# Fitting a minibinder to a bis(5'-nucleosyl)-tetraphosphatase

A tryptophan sits near the start of the target's chain, offering a broad aromatic face on a helix of greasy residues and lysines. The target is an asymmetrical bis(5'-nucleosyl)-tetraphosphatase from the TACK group, and the binder has 63 residues and three helices. All structures and outcomes here come from computation, with nothing measured at the bench.

Target sequence: MLWKDVLKNMLKEYSAGAVLFGNFANNERKFLLLHYTSGHWDFPKGNVEAGETETETVKREIFEETGITDIRFVEGFVQPTFYKYKRGGSLVHKKVSFYLAQTATSSIKLSNEHQDFLWAECFSALTTLTYRSARDILVSADKFIKDRQKI

Starting binder: PPIDPDNLSDEEMDRVLDKLRPIRQSPKIEELLDELDKELGEAGEPTFEQFISVIEDVVKRNQ

Co-folded model of the target and the binder:
């Protein structure tokens, strides 16, 4: 076993995404969910490319997936998540770092990688998200936003 | 016990990626991975903590 291959794979299976929200009509906070062609609902995310920071990845992926360019990161929120799955008989470890970001743009231009989208308030988003890890991230994000509003 | 790269915990995975973060964007990433491969190979059957220590040392030398 070459340690180079192990480490290279860990770096390759590294993504960033964001819990993206807006306060649109009636100042109601809504979160963006995407319906991936694989069938699951999740936040916008993608692989960190060579030469990119995690936040640069988030900006690029949100633009590519939705057409949105006016995101503003909420300072102090980053949630790492970790997945293990099999690929061709080998166990793969993947890390996804989720940021928190706000937009004033509600219009969406979906990429070919997604079949639908939803702007949803927290409860509806929790019932729509496919994975427990994503639901846990949303709970943390919603709490973080609320805690900052109390300051 | 020796490290099992196929059975890393979430915390262990995070520590590895965190130590690799300074070199992730390096234009010399392939050379650095070769150096890591050599050093880890010389360690024989490293524990997780020895594995992390090797990574940290190589990254530090190549700041």
């Amino acid at each position: 076993m070459l340690w180079k291959d192990v480490l290279k794979n860990m770096l390759k299976e590294y993504s960033a995404g964001a819990v993206l929200f807006g306060n649109f009509a009636n100042n109601e906070r809504k979160f963006l969910l995407l319906h991936y062609t694989s069938g699951h609902w999740d936040f916008p995310k993608g692989n960190v490319e060579a030469g990119e920071t995690e936040t640069e990845t988030v900006k690029r992926e949100i633009f590519e997936e939705t057409g949105i360019t006016d995101i503003r990161f909420v300072e102090g929120f980053v949630q790492p998540t970790f997945y293990k799955y099999k690929r061709g008989g080998s166990l793969v470890h993947k890390k996804v770092s989720f940021y928190l970001a706000q937009t004033a743009t509600s219009s969406i231009k979906l990429s070919n990688e997604h079949q639908d989208f939803l702007w949803a308030e927290c409860f509806s988003a929790l019932t729509t998200l496919t994975y427990r890890s994503a639901r846990d991230i949303l709970v943390s994000a919603d709490k973080f936003i609320k805690d900052r509003q109390k300051i | 016990p020796p490290i099992d790269p196929d059975n890393l915990s979430d915390e262990e995975m995070d520590r590895v990626l965190d130590k690799l973060r300074p070199i992730r964007q390096s234009p010399k990433i392939e050379e650095l991975l070769d150096e890591l491969d050599k050093e880890l190979g010389e360690a024989g059957e490293p524990t997780f903590e020895q594995f992390i220590s090797v990574i940290e040392d190589v990254v530090k030398r190549n700041q």

The tryptophan is Trp3, and the site extends to strands bearing the target's Tyr14, Phe82, His93 and Lys95. Replacements are always in the binder. Each mutant is made from, and compared with, the best design so far, called the working design.

## R21H and R24Y

Problem: What happens when two arginines in helix 1 become aromatic?

Solution: The pair is predicted to be harmless. His21 gives up arginine's hydrogen bond to the target's Tyr14 but removes a positive charge near its Lys95. Tyr24 still rests on the target's Leu11 and Tyr14, and trades a hydrogen bond to the Glu52 backbone for one to that of Val48. Gains and losses may cancel, and the starting design stays.

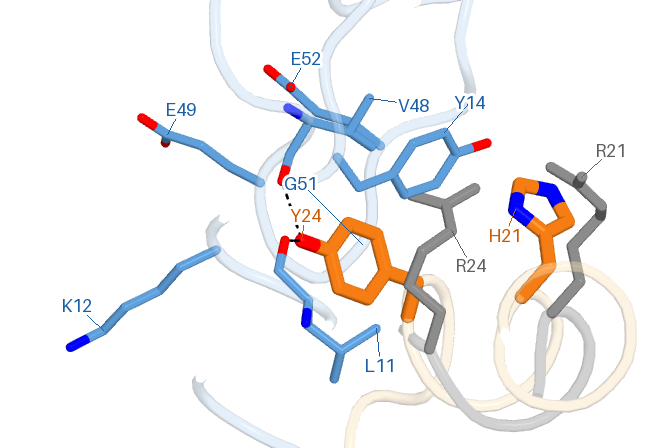
R21H and R24Y, with old side chains gray, new ones orange and target residues, including Leu11, Tyr14 and Val48, blue. Throughout, dashed lines are the polar contacts of just the one model drawn; only those that persist from model to model count as bonds in the text.

## D34A

Problem: How does alanine do in place of this helix 2 aspartate?

Solution: Predicted binding is about the same. The salt bridge from binder Asp34 to target Lys4 disappears, as do that lysine's contacts with binder Glu30 and Leu33. Perhaps water competes well for these charges, making the pairing worth little. D34A is set aside.

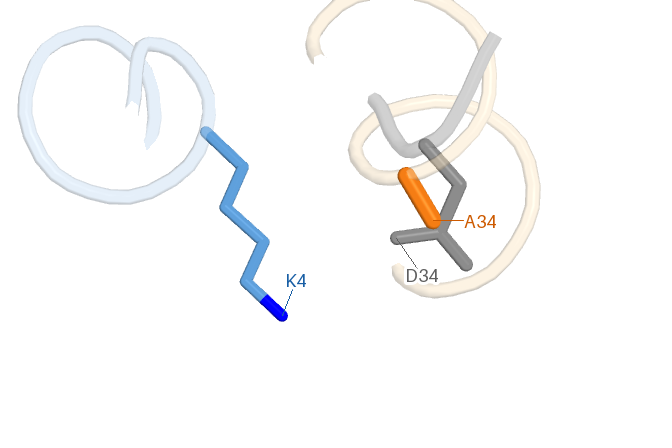
D34A beside the target's Lys4.

## L17P and G41K

Problem: What comes of a proline in helix 1 and a lysine in helix 2?

Solution: The mutant comes out level in the prediction. Binder Leu17 lies against the target's Met10 and Lys95, whereas Pro17 meets Tyr14 and Lys95. Lys41 only grazes the target's first few residues. Proline usually strains a helix, but no net cost shows, and neither replacement is kept.

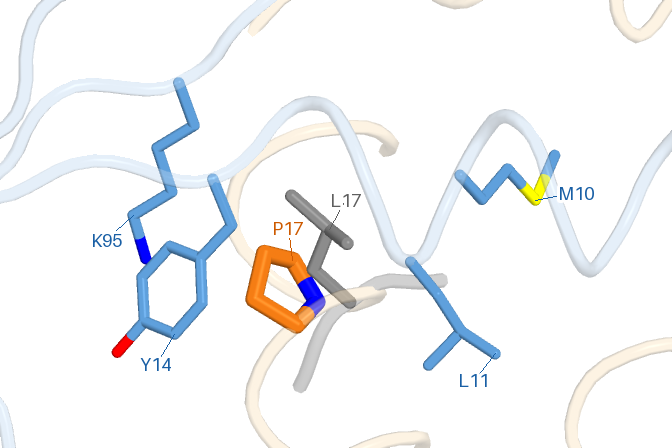
L17P among the target's Met10, Tyr14 and Lys95.

## M13K and D37E

Problem: How do a new charge in helix 1 and a longer acid in helix 2 fare?

Solution: The mutant is less likely to bind, by the model, which finds no reliable placement for it. In the working design, Met13 nestles among the target's Met10, Phe82 and His93, while Asp37 hydrogen bonds to the backbone of its Trp3 and Lys4. Lysine may suit that greasy patch poorly, or glutamate may overreach the backbone. The two cannot be separated, and both are dropped.

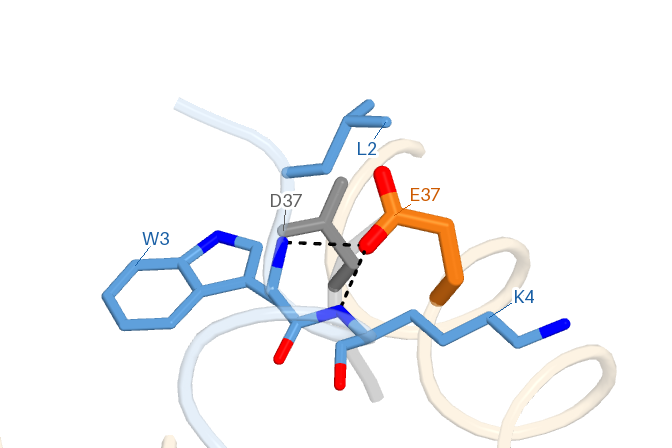
D37E near the target's Leu2, Trp3 and Lys4.

## I55M

Problem: What does a more flexible side chain do here in helix 3?

Solution: The prediction hardly moves. Binder Ile55 just brushes the target's Leu7, and Met55 has no lasting contact with the target. The position seems peripheral, and isoleucine stays.

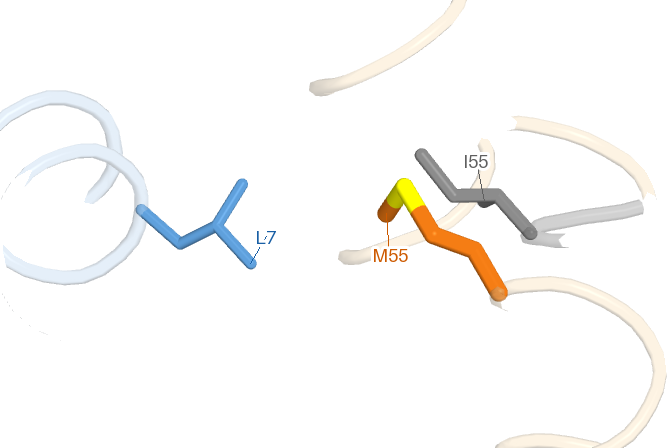
I55M near the target's Leu7.

## D14Y and P46W

Problem: What follows from large rings in helix 1 and the loop before helix 3?

Solution: The pair is predicted to be harmful, and the complex becomes uncertain. Tyrosine cannot keep the salt bridge that binder Asp14 makes with target Lys95 while resting on Phe82. Tryptophan adds bulk where binder Pro46 skims target Trp3. Either ring could crowd the interface, and neither is retained.

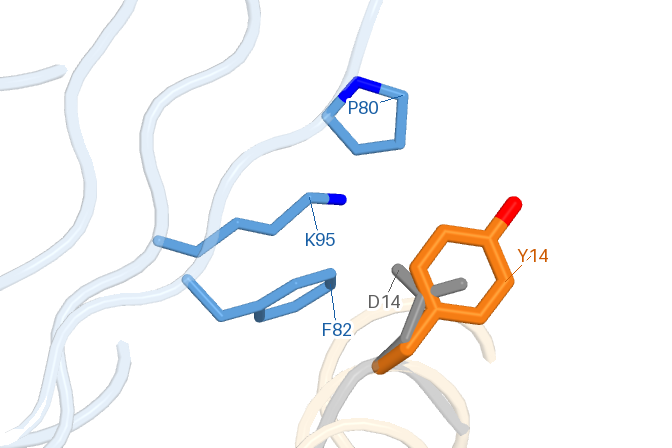
D14Y with the target's Pro80, Phe82 and Lys95.

## R21Y

Problem: How does tyrosine fare at position 21, with no other replacement?

Solution: It is predicted to be harmless. Binder Tyr21 leans on target Tyr14, where arginine makes a hydrogen bond, and bonds instead to the target's Glu52 backbone. Removing the charge near target Lys95 again brings no net gain, so Arg21 remains.

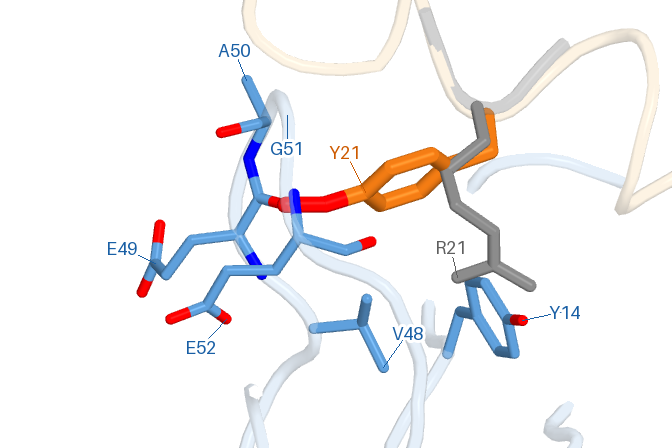
R21Y near the target's Tyr14 and Glu52, with the old binder superimposed on the new pose.

## L17H

Problem: What does histidine do in place of this helix 1 leucine?

Solution: The mutant is predicted to bind much more tightly. His17 exchanges leucine's contact with target Met10 for one with Tyr14 and stays against Lys95. Elsewhere, binder Asp10 gains a hydrogen bond to target His93, binder Arg24 makes a backbone bond with target Gly51, and binder Leu33 reaches target Leu11.

Pro17, paired with G41K, has the same neighbors without a gain, so merely touching Tyr14 is probably not enough. A flat, polar ring may fit better between a tyrosine and a lysine, helping the whole helix settle. This mutant becomes the working design.

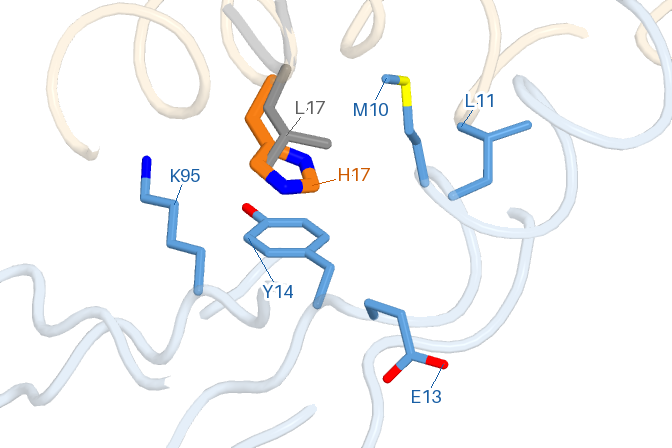
L17H among the target's Met10, Tyr14 and Lys95.

## P5R

Problem: What is the effect of arginine in the binder's opening loop?

Solution: The mutant comes out behind in the prediction. Arg5 touches the target's Trp3 and Val6 just as proline does, but the newly gained bonds to target His93 and Gly51 vanish. Proline's stiffness may hold the loop in a useful shape, and it stays.

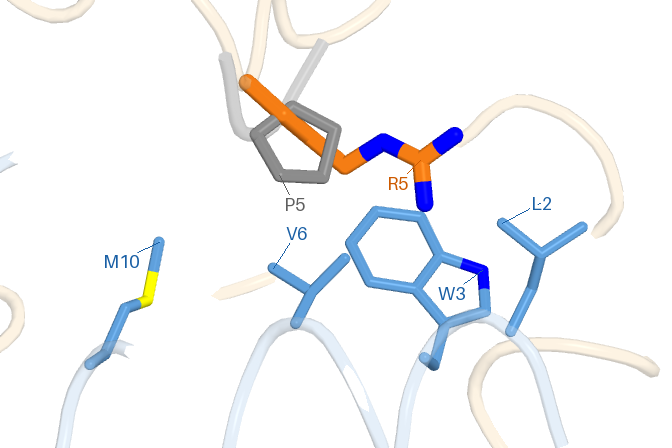
P5R beside the target's Trp3 and Val6.

## M13E and E30Y

Problem: What if helix 1 gains an acid while helix 2 loses one?

Solution: Predicted binding is far weaker. Binder Glu13 forms a salt bridge with target Lys84 and a hydrogen bond with His93, but loses methionine's contact with Met10. Binder Tyr30 has no steady partner, whereas glutamate pairs with the target's Lys4 and Lys8. The new polar bonds apparently cannot repay the losses, though neither replacement can be singled out. Both are discarded.

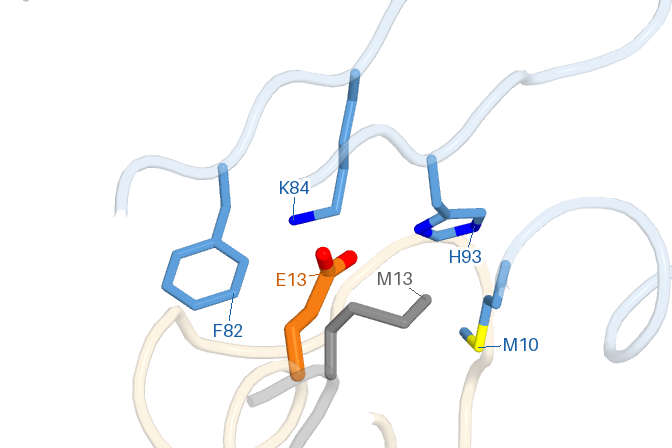
M13E with the target's Met10, Phe82, Lys84 and His93.

## D10Y

Problem: How does tyrosine compare with aspartate early in helix 1?

Solution: The mutant is predicted to bind more weakly. Binder Tyr10 still lies on target Phe82 but lacks the hydrogen bond to His93. That bond seems worth more than a second ring beside phenylalanine, so Asp10 stays.

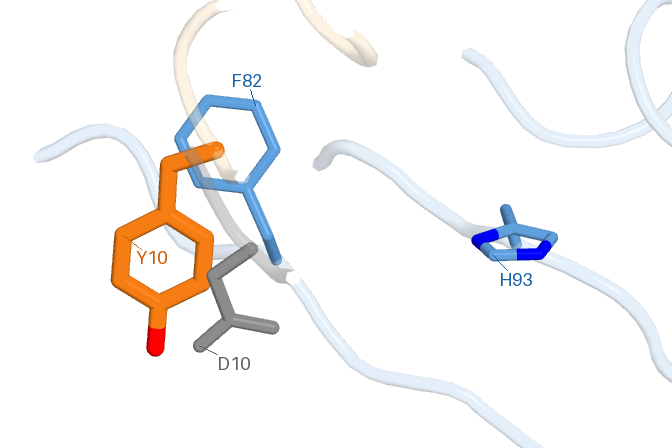
D10Y beside the target's Phe82 and His93.

## L40Y

Problem: What happens when this helix 2 leucine becomes tyrosine?

Solution: The mutant is far less likely to bind, by the model, and has no dependable pose. Binder Leu40 sits against target Trp3, where a larger, rigid ring may not fit. Leucine is retained.

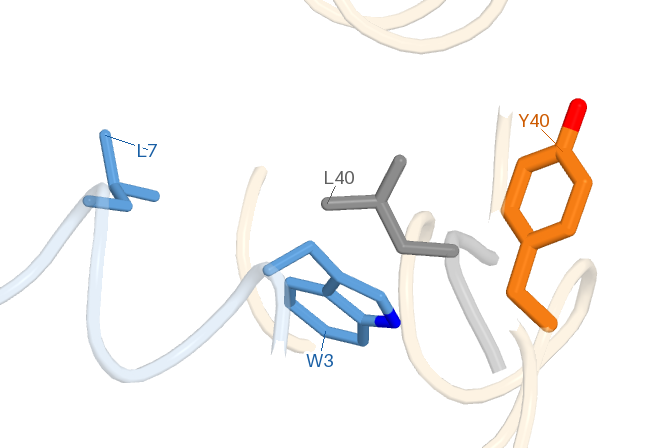
L40Y near the target's Trp3 and Leu7.

## D14N and L36A

Problem: What comes of an amide in helix 1 and a shorter side chain in helix 2?

Solution: The mutant comes out ahead in the prediction. Binder Asn14 stays on target Phe82 and turns the salt bridge with Lys95 into a hydrogen bond. Ala36 largely withdraws from target Leu7, while binder Asp37 gains contact with target Trp3. A neutral amide may be easier to shield from water, or alanine may let helix 2 sit closer. The credit cannot be divided, and both join the working design.

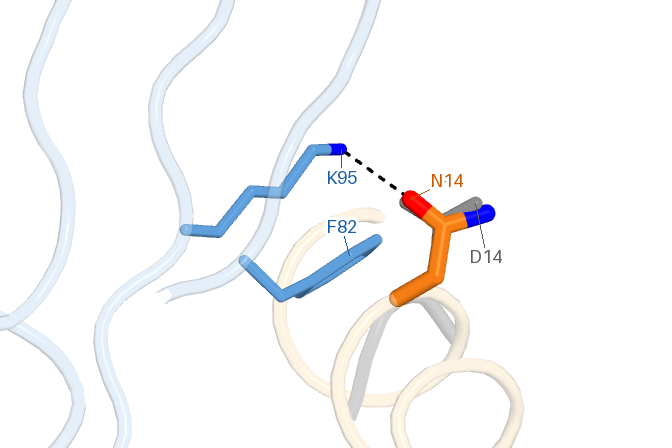
D14N beside the target's Phe82 and Lys95.

## L40R

Problem: How does arginine fare at position 40?

Solution: It is predicted to be harmful. Arg40 still touches target Trp3, but the binder shifts: its Ile3 and Pro5 leave the tryptophan, and its Asp10 loses target His93. Together with L40Y, this suggests that the spot suits a compact, nonpolar side chain. Leu40 stays.

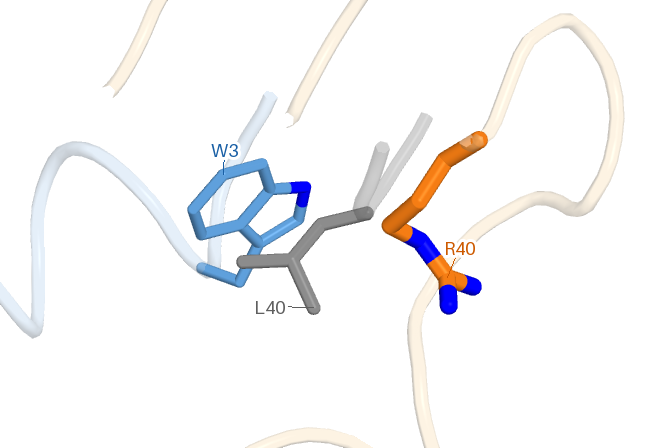
L40R at the target's Trp3, with the old binder superimposed on the new pose.

## F48Y

Problem: What does an added hydroxyl do in helix 3?

Solution: The mutant is predicted to bind more tightly. Neither ring has a steady hold on the target, although binder Met13 gains contact with target Met10. The contacts do not really explain the improvement, which may be indirect. F48Y is carried forward.

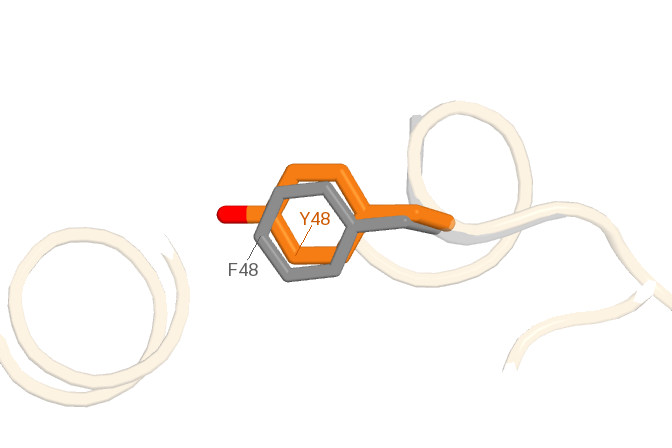
F48Y, with no target residue near enough to draw.

## R24I and D37P

Problem: What follows from isoleucine in helix 1 and proline in helix 2?

Solution: The mutant falls far behind in the prediction, with no trustworthy complex. Binder Arg24 lies along the target's Leu11 and Tyr14 and hydrogen bonds to the Leu11 backbone, which isoleucine's side chain cannot do. Proline removes binder Asp37's bonds to the target backbone and may kink the helix. Either could be responsible, and both are dropped.

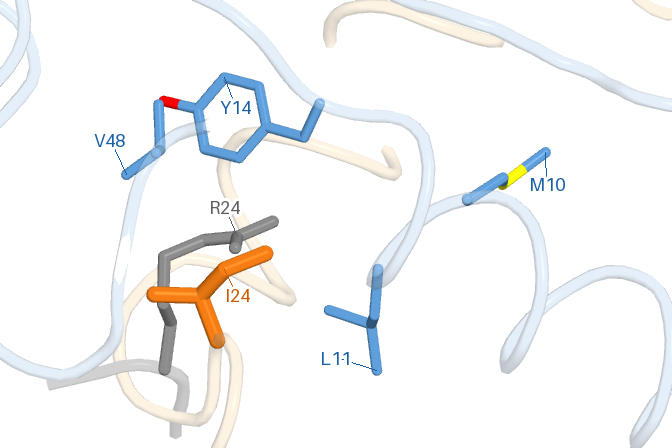
R24I near the target's Leu11, Tyr14 and Val48.

## What this target wants

The best design carries L17H, D14N, L36A and F48Y. It comes out far ahead of the start in the prediction, with a confidently modelled interface.

Final binder: PPIDPDNLSDEEMNRVHDKLRPIRQSPKIEELLDEADKELGEAGEPTYEQFISVIEDVVKRNQ

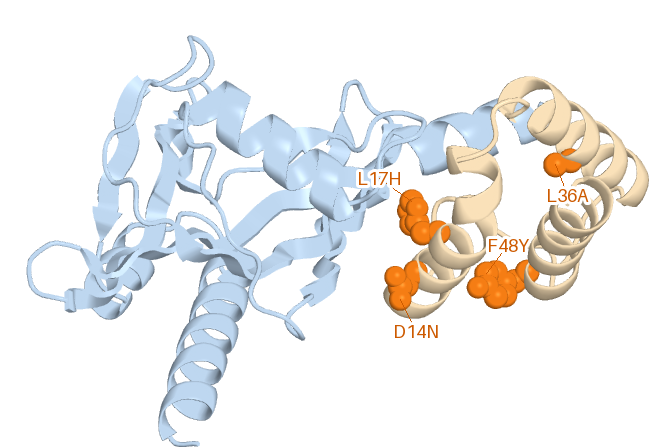
The final complex, with the target pale blue, the binder pale orange and side chains that differ from the start as orange spheres.

The predictions favor a nonpolar cradle for the target's Trp3, built from binder Ile3, Pro5, Leu40, Pro46 and Phe51. Beside it, binder Asp37 grips the target backbone, Leu33 covers target Leu7 and Leu11, and Glu30 pairs with target Lys4 and Lys8.

Along binder helix 1, they favor histidine at 17 against the target's Tyr14 and Lys95, aspartate at 10 for its His93, and methionine at 13 for its Met10 and Phe82. Binder Arg24 lies over target Leu11 and Tyr14. Asn14 with Ala36 is favored as a pair, and Tyr48 appears to help from outside the interface. Binder positions 21, 34 and 55 tolerate the replacements tried.

The predictions argue against tyrosine or arginine at binder position 40, arginine at 5 and tyrosine at 10. They also caution against a charge at 13, a large ring at 14 or 46, and the loss of Glu30 or Asp37, although that evidence comes only from paired replacements.